# Antibody Mutations Against Uroporphyrin-III C-Methyltransferase

A tryptophan on a helix is the landmark of this site on uroporphyrin-III C-methyltransferase, a largely helical surface that mixes hydrophobic and charged side chains and extends into a C-terminal loop. All structures and binding effects here are computed predictions, not experimental findings.

Target: MDDYQLNMKRVYEKPEKEDGYRILVDRIWPRGVSKDKAAINEWAKEITPTSTIRKEFDHQPQKFEWFKQAYWTELTDNPRLEPFLIHVFEQLEQTPVTFVYAAKDEEFNHVVVLMDYIKTIKAT

Starting antibody Fv: VH: EVQLVQSGAEVKKPGSSVKVSCKASGGISFGDRISWVRQAPGQGLEWMGGISFGLGTTNYAQKFQGRVTITADESTSTAYMELSSLRSEDTAVYYCARSRGYYIFDGFDSWGQGTLVTVSS VL: NFMLTQPHSVSESPGKTVTISCTRSSGIKYFRLYYWYQQRPGSAPTTVIYRGDERPSGVPDRFSGSIDSSSNSASLTISGLKTEDEADYYCQSYSLSNKAFVFGGGTKLTVL

Predicted complex (target, then binder):
């Protein structure tokens, strides 16, 4: 029994059926996107980076390795992470799951970190 | 490839403390972690605690909380484990072990040679 | 909080295959947080499997790891057994909630 794929997609890209269950993983609602157009099934703001480490990172690629560790530390200390991960894995048994986000930098953002965390710990 | 080189064997009296060092000869990257694991004679492996280089975050097994202190000197790529209030049951080989990268849950990819600590009256 | 249970000993002949189990006391079928270490007598442990099934450089491909969610266990499989494989084998996992590593009790492999 194979699990479906976990993906990430900017919230400003067109929602597609293949996205499956769409989870917004930003702390604040994306500017310029209505609920109807975003087609969000779930908003998981409680597992997003705190303002402290977001402001220190400030989207600077040279700080990304530091940011990965800082955010990973926050995730590991967050009592809501394990229930969230189990929920995501349960969804992946039924449908694709797509983390949606607003950040313009698709390479150096918190969703890349979160995806790597999940891929590292998930049994195949 | 990193090699972990530990300080030499020690003989200690009950009630004293021991401090064991673990130097990473190839250096240690920001975010790497050093854990301490002990093995009493004829027994299995027992995790004591660890420290991340960079953030300095420590975590300890509950059994050793209050008796163990783990520190790091980033300039020398060296971790230290100090165990206080020694008892004869603390006689064991003490290993350091490294986890690569930022993930607190990653197991060990390198082990030190071990340091025998003997606690006798 | 969980425990990892391993058989105390296993034995098998050279050239054969052995599987060493590591059973977690509570069910987690989604995570691959399992590691395997080999310890020959008088020596420090060495890592033979990490993250469930990855082999470090220098570990022979006859060593493999797997996770069986239905039995809530991880396994180390050694095919083509050699006398040099005679050692103690420890599994390890990590408790996210306790932020602590947990070792199994160890398995003595005898190659007859």
């Amino acid at each position: 029994m194979d699990d479906y794929q976990l993906n990430m997609k900017r919230v400003y890209e067109k929602p597609e059926k293949e996205d499956g269950y769409r989870i917004l993983v930003d702390r604040i609602w994306p500017r310029g996107v209505s609920k109807d157009k975003a087609a969000i099934n779930e908003w998981a703001k409680e597992i997003t980076p705190t303002s402290t480490i977001r402001k220190e990172f400030d989207h600077q690629p040279q700080k990304f390795e530091w940011f990965k560790q800082a955010y990973w530390t926050e995730l590991t200390d967050n009592p809501r992470l394990e229930p969230f991960l189990i929920h995501v894995f349960e969804q992946l048994e039924q449908t694709p799951v797509t983390f949606v986000y607003a950040a313009k930098d698709e390479e150096f953002n918190h969703v890349v970190v979160l995806m790597d965390y999940i891929k590292t710990i998930k049994a195949t | 490839e990193v090699q972990l080189v530990q300080s030499g064997a020690e003989v200690k009296k009950p009630g004293s403390s021991v401090k064991v060092s673990c130097k990473a000869s190839g250096g240690i990257s920001f975010g790497d972690r050093i854990s301490w694991v002990r093995q009493a004679p004829g027994q299995g492996l027992e995790w004591m605690g660890g420290i991340s280089f960079g953030l300095g975050t420590t975590n300890y097994a509950q059994k050793f909380q209050g008796r163990v202190t783990i520190t790091a000197d980033e300039s020398t790529s060296t971790a230290y484990m100090e165990l206080s209030s020694l008892r004869s049951e603390d006689t064991a080989v003490y290993y350091c072990a490294r986890s690569r990268g930022y993930y607190i849950f990653d197991g060990f990819d390198s082990w030190g040679q071990g340091t025998l600590v003997t606690v006798s009256s | 909080n969980f425990m990892l249970t391993q058989p105390h000993s296993v034995s098998e002949s050279p050239g054969k295959t052995v599987t060493i189990s590591c059973t977690r006391s509570s069910g987690i079928k989604y995570f691959r947080l399992y590691y395997w270490y080999q310890q020959r007598p008088g020596s420090a442990p060495t890592t033979v499997i990490y993250r469930g099934d990855e082999r470090p450089s220098g570990v022979p491909d006859r060593f493999s790891g797997s996770i069986d969610s239905s039995s809530n266990s991880a396994s180390l499989t050694i095919s083509g057994l050699k006398t040099e494989d005679e050692a103690d084998y420890y599994c390890q996992s990590y408790s996210l909630s306790n932020k602590a590593f947990v070792f199994g009790g160890g398995t003595k492999l005898t190659v007859l």

The prefixes H: and L: mark the binder's heavy and light chains, and unprefixed residues belong to the target. Numbering is sequential along each chain. Each candidate is compared with the parent, meaning the best design so far.

## 1. L:I28N

Q: L:Ile28, in CDR-L1, has no consistent target contact. Assume L:I28N is introduced. Is binding predicted to drop?

A: No, it is predicted to stay about level. The asparagine hydrogen-bonds to Glu82 and rests against Ile86, but L:Arg32 loses its hydrogen bond to the Thr120 backbone. Gain and loss may cancel. The parent stays.

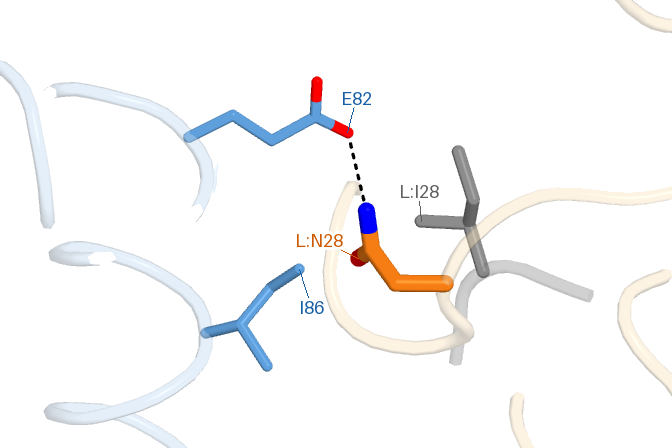
L:I28N, with the old side chain in gray, the new one in orange, and target residues Glu82 and Ile86 in blue. Dashes in these pictures mark polar contacts in a single prediction; the description keeps to bonds found in a majority of the models.

## 2. L:K29T + L:Y30L

Q: In CDR-L1, L:Lys29 forms a salt bridge with Glu93. L:Tyr30 lies against Phe89, Glu90 and Glu93, hydrogen-bonds to Glu93, and pairs backbone to backbone with Ala123. Does L:K29T + L:Y30L enhance predicted binding?

A: No, it greatly reduces predicted binding and is discarded. No reliable binding arrangement emerges. Removing both polar links to Glu93 may be responsible, but neither mutation can be blamed individually.

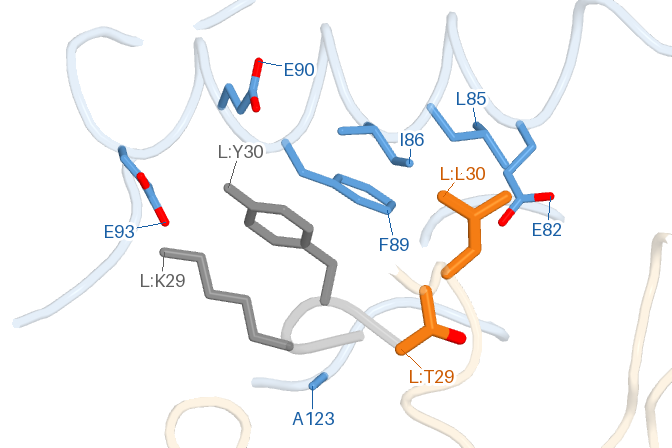
L:K29T + L:Y30L overlaid on the parent's pose, near Phe89, Glu90, Glu93 and Ala123.

## 3. H:Y103F

Q: H:Tyr103, in CDR-H3, contacts Trp72, Asp116 and Thr120 and hydrogen-bonds to Asp116. True or false: with H:Y103F, the binder is predicted to bind less well than the parent.

A: False; it is predicted to bind about as well. Phenylalanine loses the hydrogen bond but keeps those neighbors and adds Tyr117, while L:Leu96 reaches Ile121. The hydroxyl appears dispensable. The parent is retained.

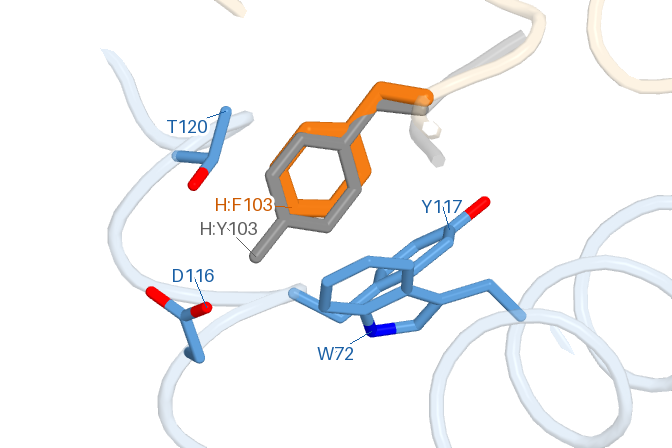
H:Y103F beside Trp72, Asp116, Tyr117 and Thr120.

## 4. H:Y103V

Q: H:Y103V removes the whole aromatic ring from beside Trp72, Asp116 and Thr120. Is it predicted to make a better binder?

A: Yes, it is, and this candidate becomes the parent. Valine keeps Trp72 and Thr120 but gives up Asp116. Elsewhere, H:Leu55 gains Trp66 and Ala70, and L:Arg32 hydrogen-bonds to the Lys122 backbone. A compact hydrophobic side chain may let the surrounding loops settle more comfortably.

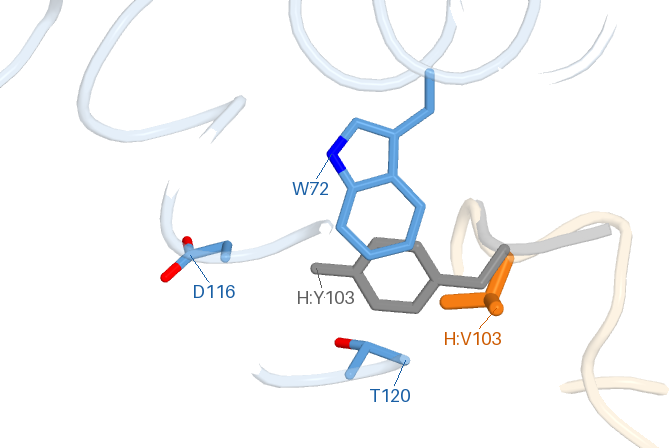
H:Y103V beside Trp72, Asp116 and Thr120.

## 5. L:R32H

Q: L:Arg32, in CDR-L1, hydrogen-bonds to the backbone of Lys119, Thr120 and Lys122, pairs its own backbone with that of Ile121, and lies along Ile121 to Ala123. What is the predicted effect of L:R32H on binding?

A: Negative, and strongly so. The binder cannot be placed with confidence, and the parent stays. Histidine probably lacks the reach and hydrogen-bond donors that let arginine engage the backbone carbonyls at this helix end.

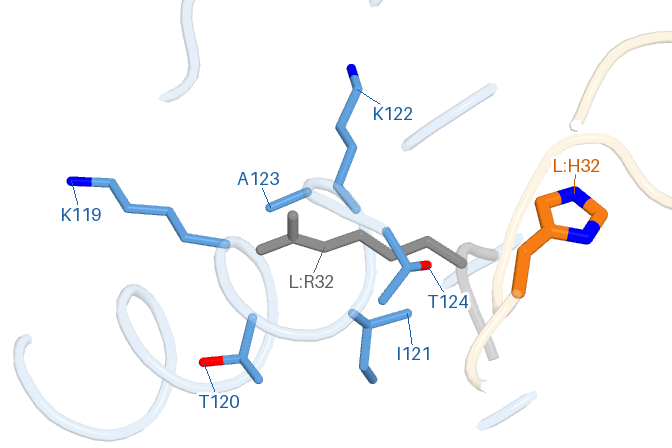
L:R32H with the target stretch from Lys119 to Thr124.

## 6. H:D106F

Q: H:Asp106, in CDR-H3, makes no lasting target contact. How does H:D106F affect the computed favorability of binding?

A: It goes up, giving a new parent. The phenylalanine meets Ile121, H:Phe30 gains Ala70, and H:Arg33 forms a salt bridge with Asp77. H:Leu55 trades Trp66, Gln69 and Ala70 for Thr73. A nonpolar ring plausibly suits Ile121 better than a carboxylate, which is costly to bury.

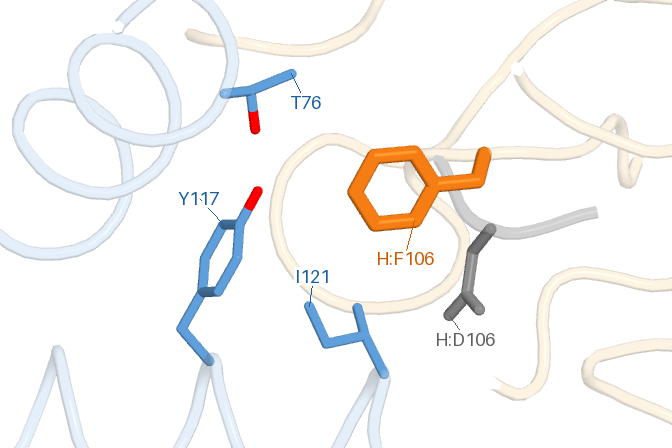
H:D106F with Thr76, Tyr117 and Ile121.

## 7. H:G101V + L:K99N

Q: H:Gly101, in CDR-H3, only grazes Gln69 and Trp72, while L:Lys99, in CDR-L3, rests against Asp77. Assume H:G101V + L:K99N is introduced. Is binding predicted to drop?

A: No, it is predicted to hold roughly steady, and the parent remains. Valine sits against Gln69 and Trp72, while asparagine merely brushes Thr76 and Asp77. The changes may offset each other, or both may matter little.

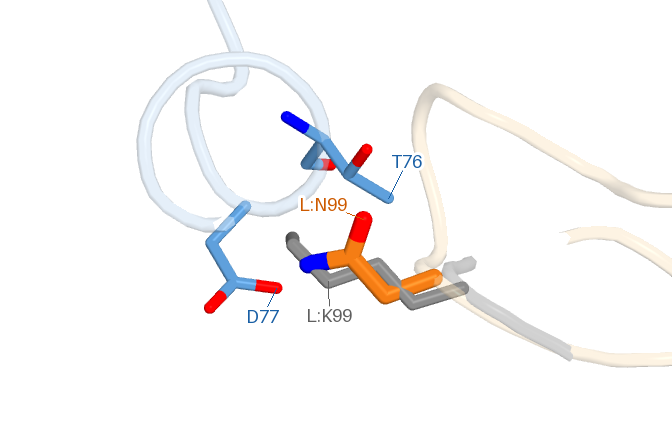
The L:K99N mutation of this pair, near Thr76 and Asp77.

## 8. L:K99N

Q: Here only the lysine against Asp77 changes. Does L:K99N alone enhance predicted binding?

A: No, predicted binding is essentially unaltered, and the mutation is not kept. Asparagine hydrogen-bonds to Asp77, which apparently accepts either polar partner. H:Ile104 gains Trp72, Tyr117 and Thr120, while H:Tyr102 loses Trp72. By comparison, H:G101V seems to add little in the previous candidate.

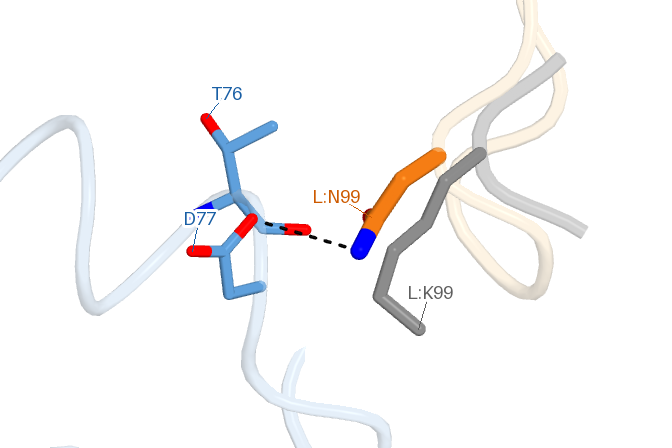
L:K99N near Thr76 and Asp77.

## 9. L:R32L + L:Y94L

Q: L:Arg32 hydrogen-bonds to the backbone from Lys119 to Ile121, and L:Tyr94, in CDR-L3, skims Thr76. True or false: with L:R32L + L:Y94L, predicted binding falls short of the parent's.

A: True; it is predicted to bind far less well, with no dependable pose, so the parent stays. Leucine's side chain cannot donate hydrogen bonds. Losing arginine is the likelier cause given L:R32H, though L:Y94L may contribute.

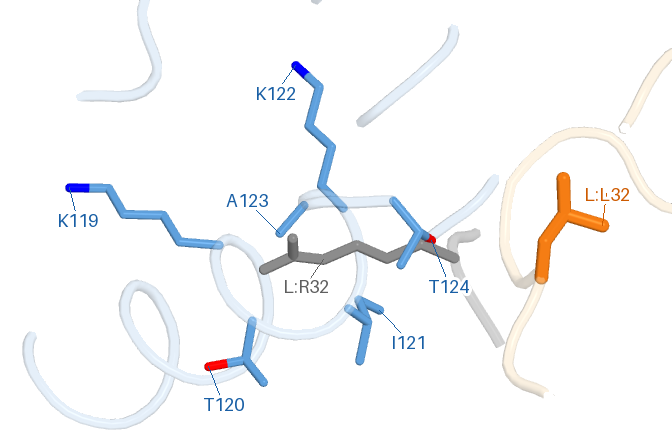
L:R32L with Lys119 through Thr124.

## 10. L:Y30D

Q: L:Tyr30 now contacts Ile86, Phe89, Glu90 and Glu93, with hydrogen bonds to Glu93 and the Ala123 backbone. Is L:Y30D predicted to make a better binder?

A: No, it is predicted to be little different, and it is not kept. Aspartate preserves the backbone bond to Ala123 but sits near the like charges of Asp3 and Glu93. The H:Arg33 salt bridge disappears, H:Phe30 loses Ala70, and L:Phe31 loses Leu85. New contacts from L:Ile28 to Glu82, Leu85 and Ile86 may compensate. The tyrosine ring appears replaceable.

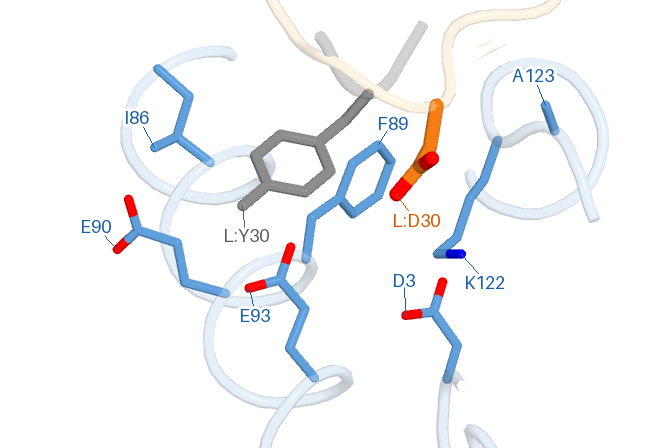
L:Y30D with Asp3, Phe89, Glu90, Glu93 and Ala123.

## 11. L:F31R

Q: L:Phe31, in CDR-L1, nestles among Leu85, Ile86, Phe89 and Ile121. What is the predicted effect of L:F31R on binding?

A: Negative, by a wide margin, so the parent stays. The complex is too uncertain to assign contacts. This hydrophobic patch probably offers a charged side chain little in return for shedding its water.

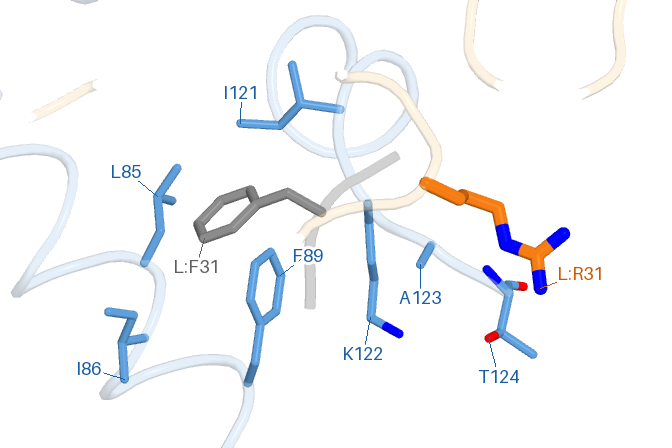
L:F31R overlaid on the parent's pose, near Leu85, Ile86, Phe89 and Ile121.

## 12. L:S97Y

Q: L:Ser97, in CDR-L3, makes only glancing contact with Glu82. How does L:S97Y affect the computed favorability of binding?

A: It is about unaffected, and the parent is retained. Tyrosine also just brushes Glu82, suggesting an edge position where extra bulk finds little to engage.

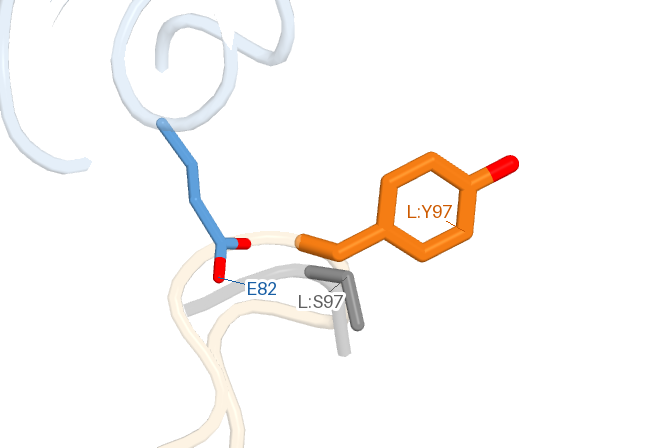
L:S97Y near Glu82.

## 13. L:R32Q + L:L96T

Q: L:Arg32 runs along Lys119 to Ala123, and L:Leu96, in CDR-L3, leans on Glu82. Assume L:R32Q + L:L96T is introduced. Is binding predicted to drop?

A: Yes, it is predicted to drop sharply. No trustworthy pose results, and the candidate is discarded. Glutamine can donate hydrogen bonds but is shorter and uncharged, so polarity alone may not replace arginine. The share due to L:L96T is unknown.

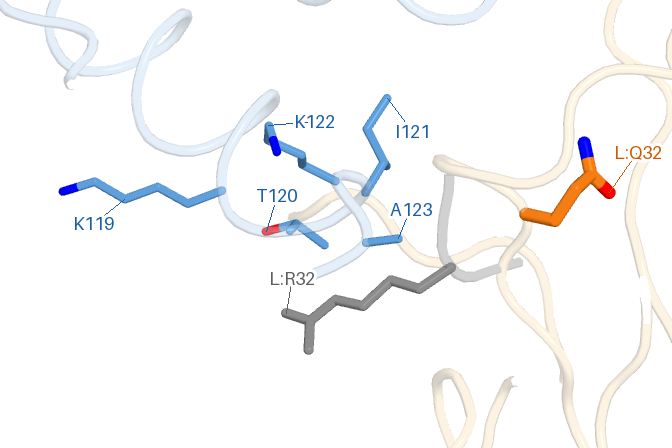
L:R32Q overlaid on the parent's pose, with Lys119 through Ala123.

## 14. H:T57K + H:I104G

Q: H:Thr57, in CDR-H2, scarcely reaches Asp77, and H:Ile104, in CDR-H3, has no stable target contact in this parent. Does H:T57K + H:I104G enhance predicted binding?

A: Yes, it enhances predicted binding and becomes the parent. Lysine forms a salt bridge with Asp77 as H:Arg33 gives up its own. Glycine has no stable contact either, but H:Tyr102 gains Val113 and Asp116, and H:Leu55 replaces H:Phe30 against Ala70. Lysine may be a better-placed charge partner, and glycine may let the loop adjust, but their effects cannot be separated.

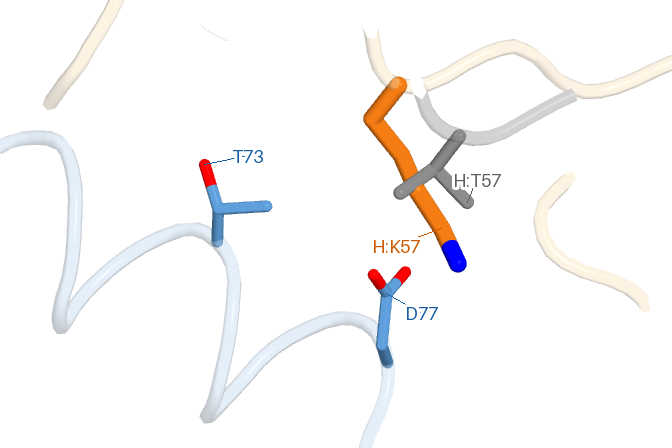
H:T57K with Thr73 and Asp77.

## 15. H:V103Y

Q: H:Val103 now rests against Trp72. True or false: with H:V103Y, which restores the starting residue, the binder is predicted to bind less well than the parent.

A: True; predicted binding is weaker, so valine stays. Tyrosine only grazes Trp72, Asp116 and Thr120. H:Leu55 loses Ala70, H:Tyr102 loses Val113, and H:Phe106 loses Trp72, suggesting that the larger ring disturbs the surrounding fit.

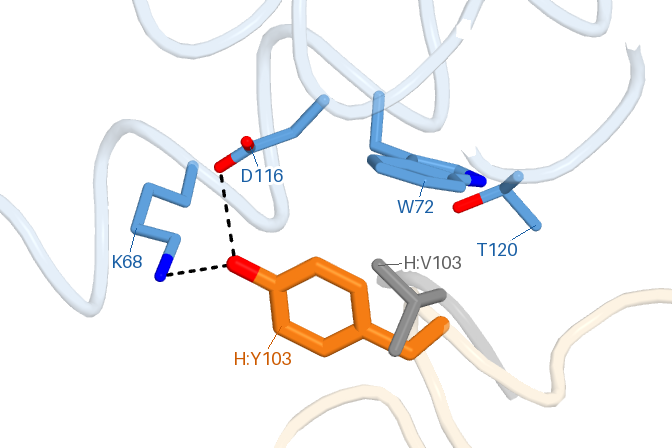
H:V103Y with Lys68, Trp72, Asp116 and Thr120.

## The resulting design

The best design is candidate 14, carrying H:T57K + H:Y103V + H:I104G + H:D106F. It is predicted to bind far better than the start, with a confidently modeled interface.

Final sequence: VH: EVQLVQSGAEVKKPGSSVKVSCKASGGISFGDRISWVRQAPGQGLEWMGGISFGLGKTNYAQKFQGRVTITADESTSTAYMELSSLRSEDTAVYYCARSRGYVGFFGFDSWGQGTLVTVSS VL: NFMLTQPHSVSESPGKTVTISCTRSSGIKYFRLYYWYQQRPGSAPTTVIYRGDERPSGVPDRFSGSIDSSSNSASLTISGLKTEDEADYYCQSYSLSNKAFVFGGGTKLTVL

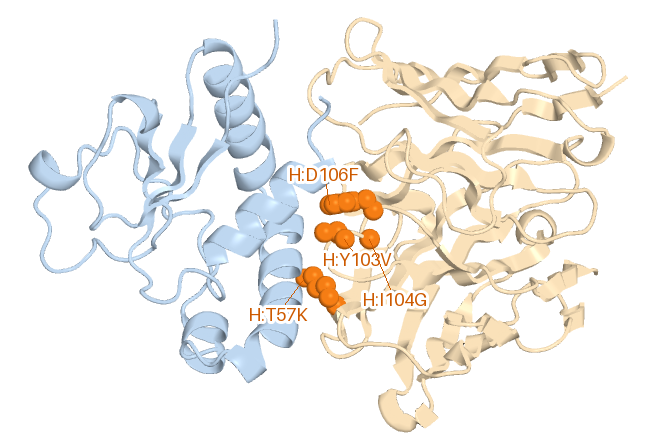
The whole final complex, with the target in pale blue, the binder in pale orange, and side chains that differ from the start as orange spheres.

## What this target wants

In CDR-L1, the predictions favor L:Arg32, whose long, positive side chain meets the helix-end backbone, and hydrophobic L:Phe31 against Phe89 and Ile121.

In CDR-H3, they favor compact H:Val103 beside Trp72 and aromatic H:Phe106 against Trp72, Tyr117, Thr120 and Ile121. H:Tyr102 and H:Phe105 also surround Trp72, though neither is tested by mutation. Positively charged H:Lys57 opposite Asp77 and flexible H:Gly104 are favored as a pair.

The predictions argue against replacing L:Arg32, putting arginine in place of L:Phe31, returning H:Val103 to an aromatic ring, or removing the polar side chains of L:Lys29 and L:Tyr30 together. The single mutations tried at L:Ile28, L:Tyr30, L:Ser97 and L:Lys99 leave predicted binding about level, even where they add a hydrogen bond.